The starting design is a 75-residue helical minibinder modelled against the protein component of ribonuclease P from a Calditrichota bacterium.

Target sequence: MDNRPAKRFKLPRSIMIKKSGDIKYLLSRGKKISGPTVNLYLRTASEIGVAVLTPKRIGKAYQRNKMKRLIREIYRKNPTWFSGKKVIFLIKRLNADYAGLEREIGQMVQQR

Starting design: MKELIEELYNLLVEKIGEDPTGRAIIEEFQDAVETLSGEELEDSFFDIYLSVKADFNSKVSQEMHDLFFELEDLA

Computed backbone of the complex, before any changes:
Amino acid sequence: MDNRPAKRFKLPRSIMIKKSGDIKYLLSRGKKISGPTVNLYLRTASEIGVAVLTPKRIGKAYQRNKMKRLIREIYRKNPTWFSGKKVIFLIKRLNADYAGLEREIGQMVQQR
Amino acid sequence: MKELIEELYNLLVEKIGEDPTGRAIIEEFQDAVETLSGEELEDSFFDIYLSVKADFNSKVSQEMHDLFFELEDLA
Repeated sequence: MDNRPAKRFKLPRSIMIKKSGDIKYLLSRGKKISGPTVNLYLRTASEIGVAVLTPKRIGKAYQRNKMKRLIREIYRKNPTWFSGKKVIFLIKRLNADYAGLEREIGQMVQQR
Repeated sequence: MKELIEELYNLLVEKIGEDPTGRAIIEEFQDAVETLSGEELEDSFFDIYLSVKADFNSKVSQEMHDLFFELEDLA
């Protein structure tokens, strides 16, 4: 029996983690990997998912939103990095350097 | 809820109160408790938790985690 919601115009990567229980579990019990700009919290899961979080104190809303967009783009462009996982990106500081951030995250993924 | 707030405050002072960034976060916690209610307070508890995780991840015990989320649920 297929209870999926109605399909959209195309299959978007609408995999944002929305349940507060999943977020709380990952932050508390997930495998943590720290980098200079971002922390990752990961677990293996049958349903993949991503959340991108920022504390408000790291910067203004437009700065935080730019960082979130960069992280989401890195996630989308590297689909094999997080296969079979739920992941939280916790952004710790502002650094809008896409190439540097992609390199940082790529190295963190290989460390696992 | 008042007792849980006192417990979390004391725990924050203990774990991060010696650091200037930690003291700034504690001031934000106190200000939120004193000035906000409802959804705004709920959002602030989560935001403050993220601040502590970002700068003091190794200091976030299971007890601290549970207190933040219990308060969030009660707000």

The binder's third helix supplies most of the contacts, lying across target Ile23, Leu27, Tyr41, Leu53, Pro55 and Leu90. Its second helix reaches target Arg57, and its fourth meets target Lys24 and Ser28. All structures and binding outcomes here are computed, not measured. Each variant is compared with the template, the best design so far, and all mutations are in the binder.

What do K53M, N57E and D73W do together? Lys53 hydrogen-bonds to the target's Leu27 backbone and packs on its Tyr41, Asn57 contacts target Lys32 and Tyr41, and Asp73 pairs with target Lys24.

Result: The variant scores above the start and becomes the template. Met53 keeps the Tyr41 packing, while Trp73 makes no steady contact. Glu57 forms a salt bridge with target Lys32 and hydrogen bonds with target Asn39 and Tyr41, plausibly outweighing the lost bonds.

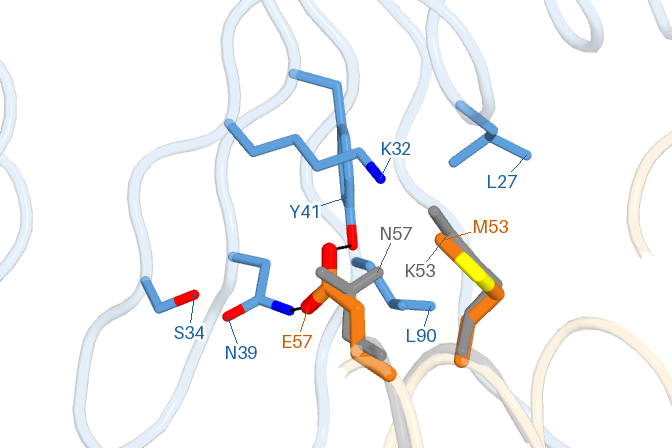
N57E and K53M near target Leu27, Lys32, Asn39 and Tyr41, with old side chains gray, new ones orange and target residues blue. In every panel, a dashed line is a polar contact in that particular model; only those that persist from model to model count as bonds in the text.

Do I5V and S44A matter, when neither Ile5 nor Ser44 steadily touches the target?

Result: A stronger binder is expected, and both mutations enter the template. Neither new residue makes steady contact, so the contacts do not explain the gain.

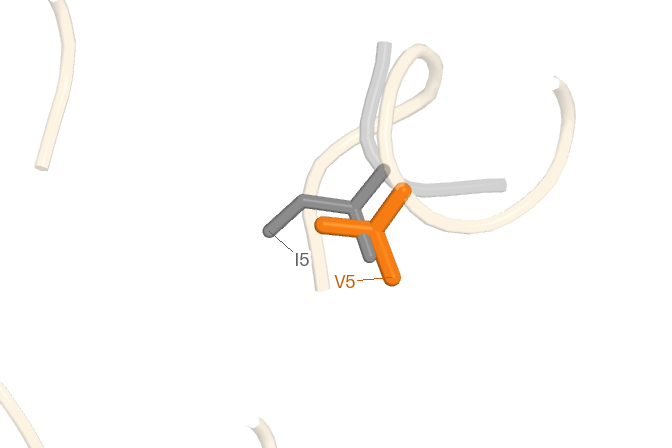
I5V, with no target residue close enough to draw.

How do T21F and Q62A fare? Thr21 grazes target Arg57, and Gln62 grazes target Ser28 and Arg29.

Result: This variant scores far below the template. Neither replacement holds a contact, and binder Ile25 and Phe69 lose their packing on target Arg57 and Ser28, respectively. These peripheral positions may influence how the helices settle.

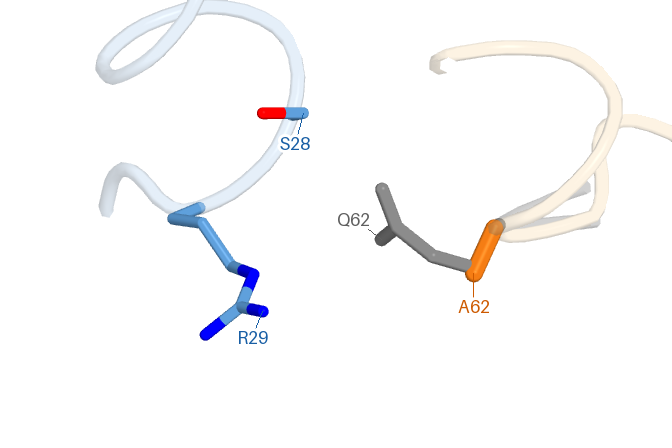
Q62A beside target Ser28 and Arg29.

What follows from M53Y and H65K? In the template, Met53 lies against target Leu27 and Tyr41, and Histidine 65 rests on target Ser28.

Result: A much weaker binder is expected, and the model cannot place it reliably. Tyrosine may crowd the site, or the added lysine may be repelled by this basic target.

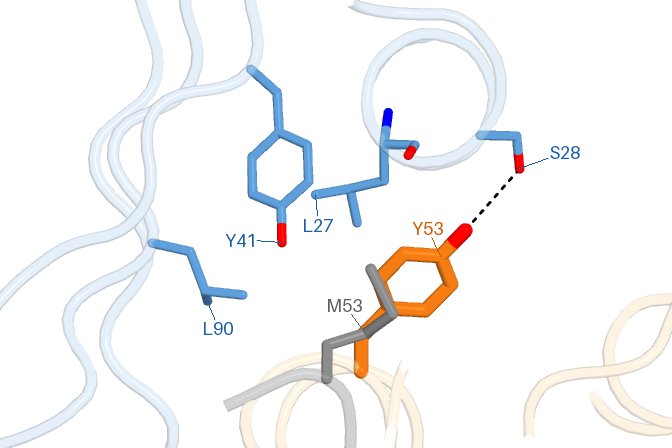
M53Y among target Leu27, Ser28, Tyr41 and Leu90.

What about A24L, I25F and Q62M? Ala24 brushes target Arg57, Ile25 packs against it, and Gln62 lightly touches target Ser28 and Arg29.

Result: The combination scores below the template. Phe25 still meets Arg57 and Met62 packs on Ser28, but binder Phe46 leaves target Leu27. Arg57 trades its salt bridge with binder Glu28 for one with Asp55, suggesting that the added bulk shifts the fit.

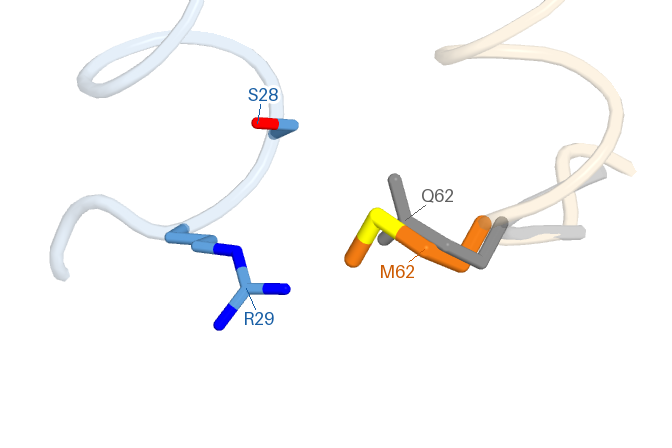
Q62M next to target Ser28 and Arg29.

How does the design respond to E28D, L50Y and Q62N? Glu28 pairs with target Arg57, Leu50 nestles among target Leu53, Pro55 and Leu90, and Gln62 skims target Ser28 and Arg29.

Result: It scores far below the template. Asp28 keeps the salt bridge, but Tyr50 misses Leu90, and binder Phe46 loses target Ile23 and Leu27. The ring may fit poorly in a nonpolar patch that accommodates leucine.

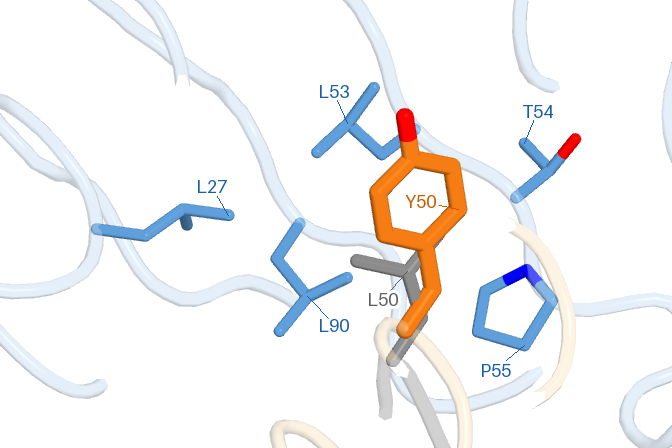
L50Y with target Leu27, Leu53, Pro55 and Leu90.

What happens with S51I and F69A? Ser51 sits against target Arg57, and Phe69 covers target Lys24 and Ser28.

Result: The variant is expected to be a far weaker binder. Ile51 still touches Arg57, but Ala69 reaches only Lys24. Binder Phe46 moves from target Ile23 and Leu27 to Leu53, so the lost ring or the larger residue at 51 may unsettle the wider packing.

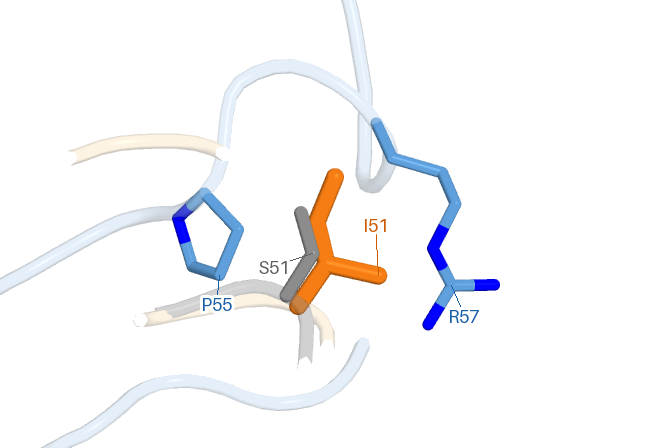
S51I near target Pro55 and Arg57.

What is the effect of E28K and E57L? Glu28 pairs with target Arg57, while Glu57 bonds with target Lys32, Asn39 and Tyr41.

Result: The pair scores far below the template, with no dependable binding pose. Leucine cannot make glutamate's polar bonds, and lysine at 28 would face a like charge. Either could be responsible.

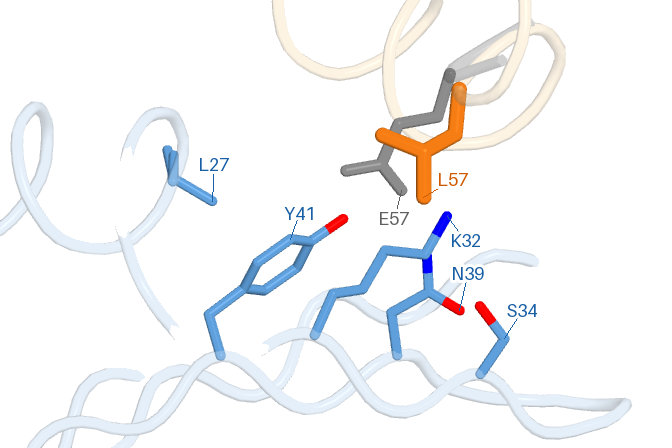
E57L overlaid on the template's pose, near target Lys32, Asn39 and Tyr41.

Where do F46M, E57S and H65R lead? Phe46 packs on target Ile23 and Leu27, Glu57 engages target Lys32, Asn39 and Tyr41, and His65 touches target Ser28.

Result: Much weaker binding is expected, and the binder's placement is uncertain. Serine is probably too short to replace glutamate, but the lost aromatic ring and added positive charge could also contribute.

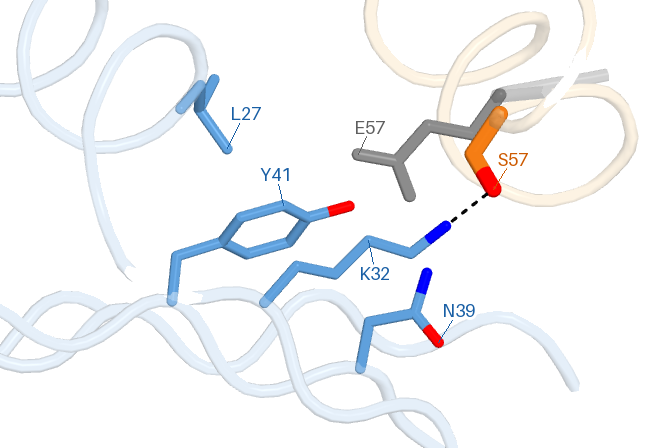
E57S near target Lys32, Asn39 and Tyr41.

What comes of L50G, F69Y and E72V? Leu50 contacts target Leu53, Pro55 and Leu90, Phe69 contacts target Lys24 and Ser28, and Glu72 forms a salt bridge with that lysine.

Result: The variant scores far below the template and yields no trustworthy pose. Glycine removes a nonpolar side chain and tends to destabilize helices, while valine cannot pair with lysine. Both are plausible costs.

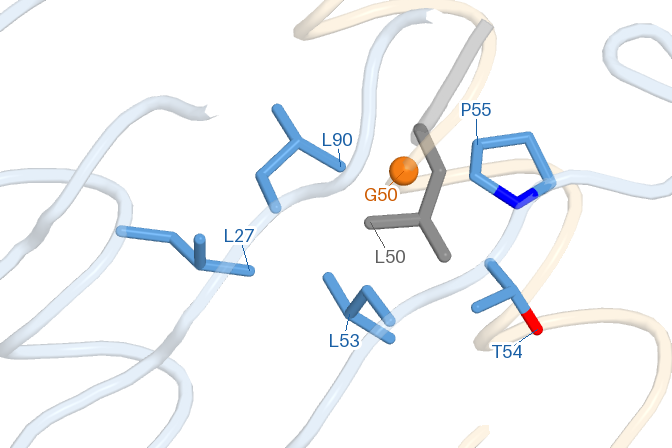
L50G facing target Leu53, Pro55 and Leu90.

How do A24V, S51N and E72L compare with the template? Ala24 and Ser51 border target Arg57, and Glu72 pairs with target Lys24.

Result: Together they score far below it. Val24 and Asn51 keep similar contacts, but Leu72 has no steady partner and binder Ile25 loses Arg57. The missing salt bridge and crowding around the arginine may both count.

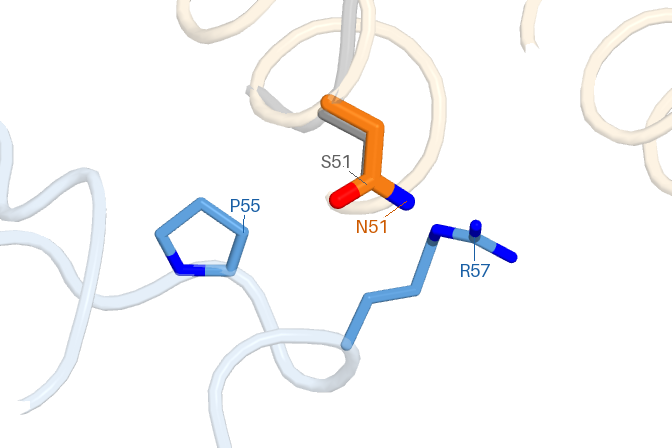
S51N beside target Pro55 and Arg57.

What do A24E and H65S bring? Ala24 just reaches target Arg57, and His65 packs on target Ser28.

Result: A weaker binder is expected. Glu24 gains a salt bridge with Arg57, but Ser65 only grazes Ser28. Binder Glu57 turns from target Tyr41 toward Ser34 and Lys92, so the new bonds may not repay the lost packing.

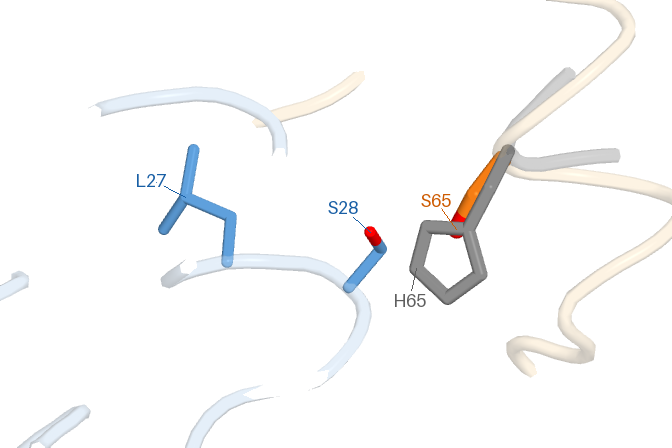
H65S near target Leu27 and Ser28.

What is the outcome of Y9H and W73D? Neither Tyr9 nor Trp73 has a steady target contact.

Result: This variant scores above the template and replaces it. His9 makes no steady contact, while the restored Asp73 regains its salt bridge with target Lys24. That pairing is the likeliest reason, though it is not tested alone.

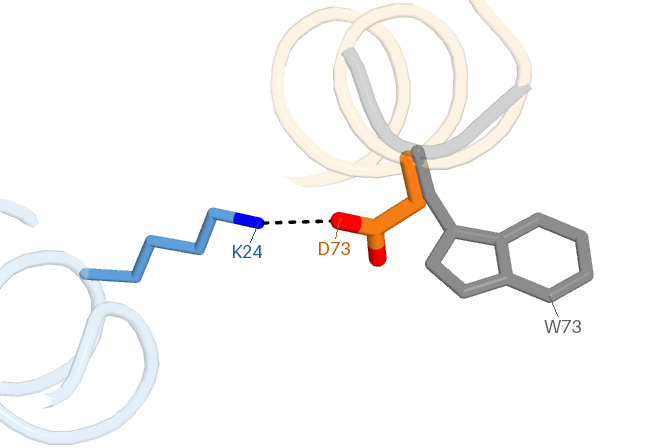
W73D beside target Lys24.

How do M53A and E70Q affect the design? Met53 packs on target Tyr41, and Glu70 has no steady partner.

Result: It is expected to be a weaker binder. Gln70 makes no steady contact, and Ala53 only brushes target Asn39, Tyr41 and Leu90. Binder Glu57 also loses Tyr41 while gaining target Lys92, suggesting that methionine helps organize this site.

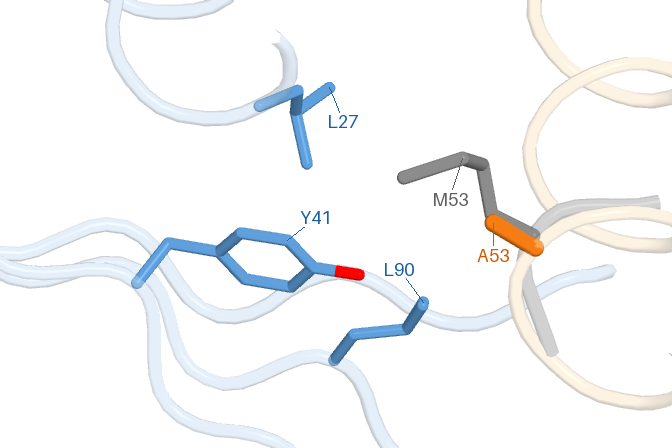
M53A with target Leu27, Tyr41 and Leu90.

What about L50Q with F69Y? Leu50 lies on target Leu53, Pro55 and Leu90, and Phe69 on target Lys24 and Ser28.

Result: The variant scores far below the template. Gln50 loses Leu90 and Tyr69 loses Ser28, while binder Phe46 leaves target Leu27 and Asp73 leaves Lys24. Added polar groups probably suit these packing sites poorly.

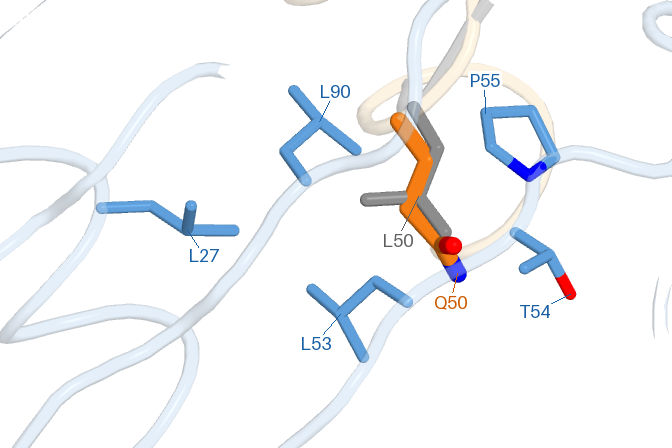
L50Q among target Leu27, Leu53, Pro55 and Leu90.

How do T21I, H65S and E72M fare? Thr21 skims target Arg57, His65 rests on target Ser28, and Glu72 pairs with target Lys24.

Result: They score below the template. Ile21 changes little, Ser65 hardly reaches Ser28, and Met72 packs on Lys24 without charge pairing. Binder Glu57 loses target Tyr41, as in the other H65S variant, hinting that histidine helps hold the pose.

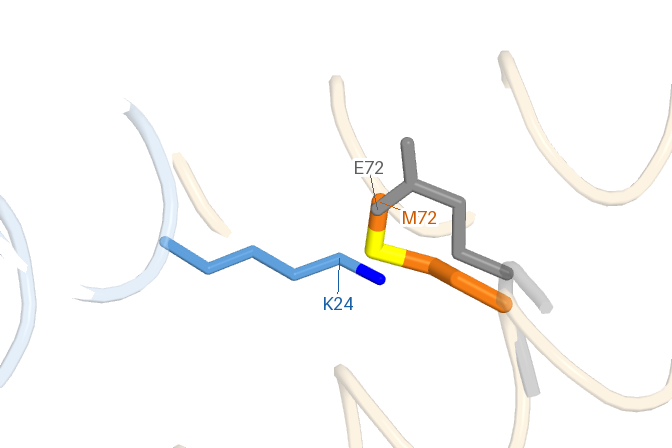
E72M next to target Lys24.

What results from E27S, I48T and M53K? Binder Glu27 and Ile48 make no steady target contact, and Met53 packs on target Tyr41.

Result: A weaker binder is expected. Lys53 keeps Tyr41 and regains its hydrogen bond to the target's Leu27 backbone, but binder Glu57 loses its salt bridge with target Lys32. The nearby positive charge may compete for that glutamate, although the other mutations could matter too.

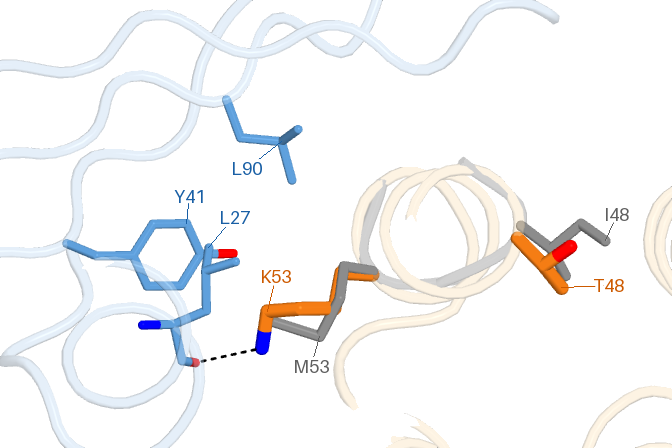
M53K and I48T, with target Leu27, Tyr41 and Leu90.

The best design overall is the template established by Y9H and W73D. It differs from the start by I5V, Y9H, S44A, K53M and N57E, and is expected to be a much stronger binder, with a confidently modelled interface.

Final design: MKELVEELHNLLVEKIGEDPTGRAIIEEFQDAVETLSGEELEDAFFDIYLSVMADFESKVSQEMHDLFFELEDLA

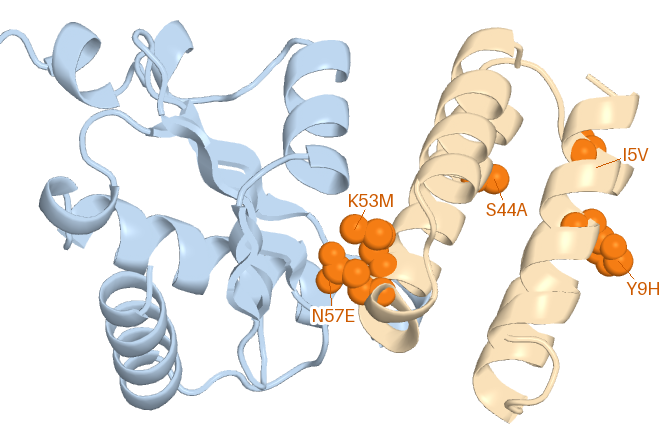
The final complex, with the target pale blue, the binder pale orange and side chains that differ from the start as orange spheres.

The predictions favor a nonpolar center bordered by acidic residues, though every variant combines mutations, so individual preferences are inferred. At the center, binder Phe46 covers target Ile23 and Leu27, Leu50 fits target Leu53, Pro55 and Leu90, and Met53 lies on target Tyr41. Binder His65 and Phe69 supply rings against the target helix bearing Lys24 and Ser28. Around them, the favored design places Glu57 at target Lys32, Asn39 and Tyr41, and Glu72 and Asp73 at target Lys24. Near target Arg57, it keeps binder Ile25, a small Ser51 and an acidic Glu28, although that salt bridge is not steady in the final model.

The predictions argue against adding positive charge at binder positions 28, 53 or 65, removing the acids at 57 or 72, and enlarging residues around target Arg57. They also disfavor glycine, glutamine or tyrosine in place of Leu50, and shrinking the side chains at 53, 65 or 69.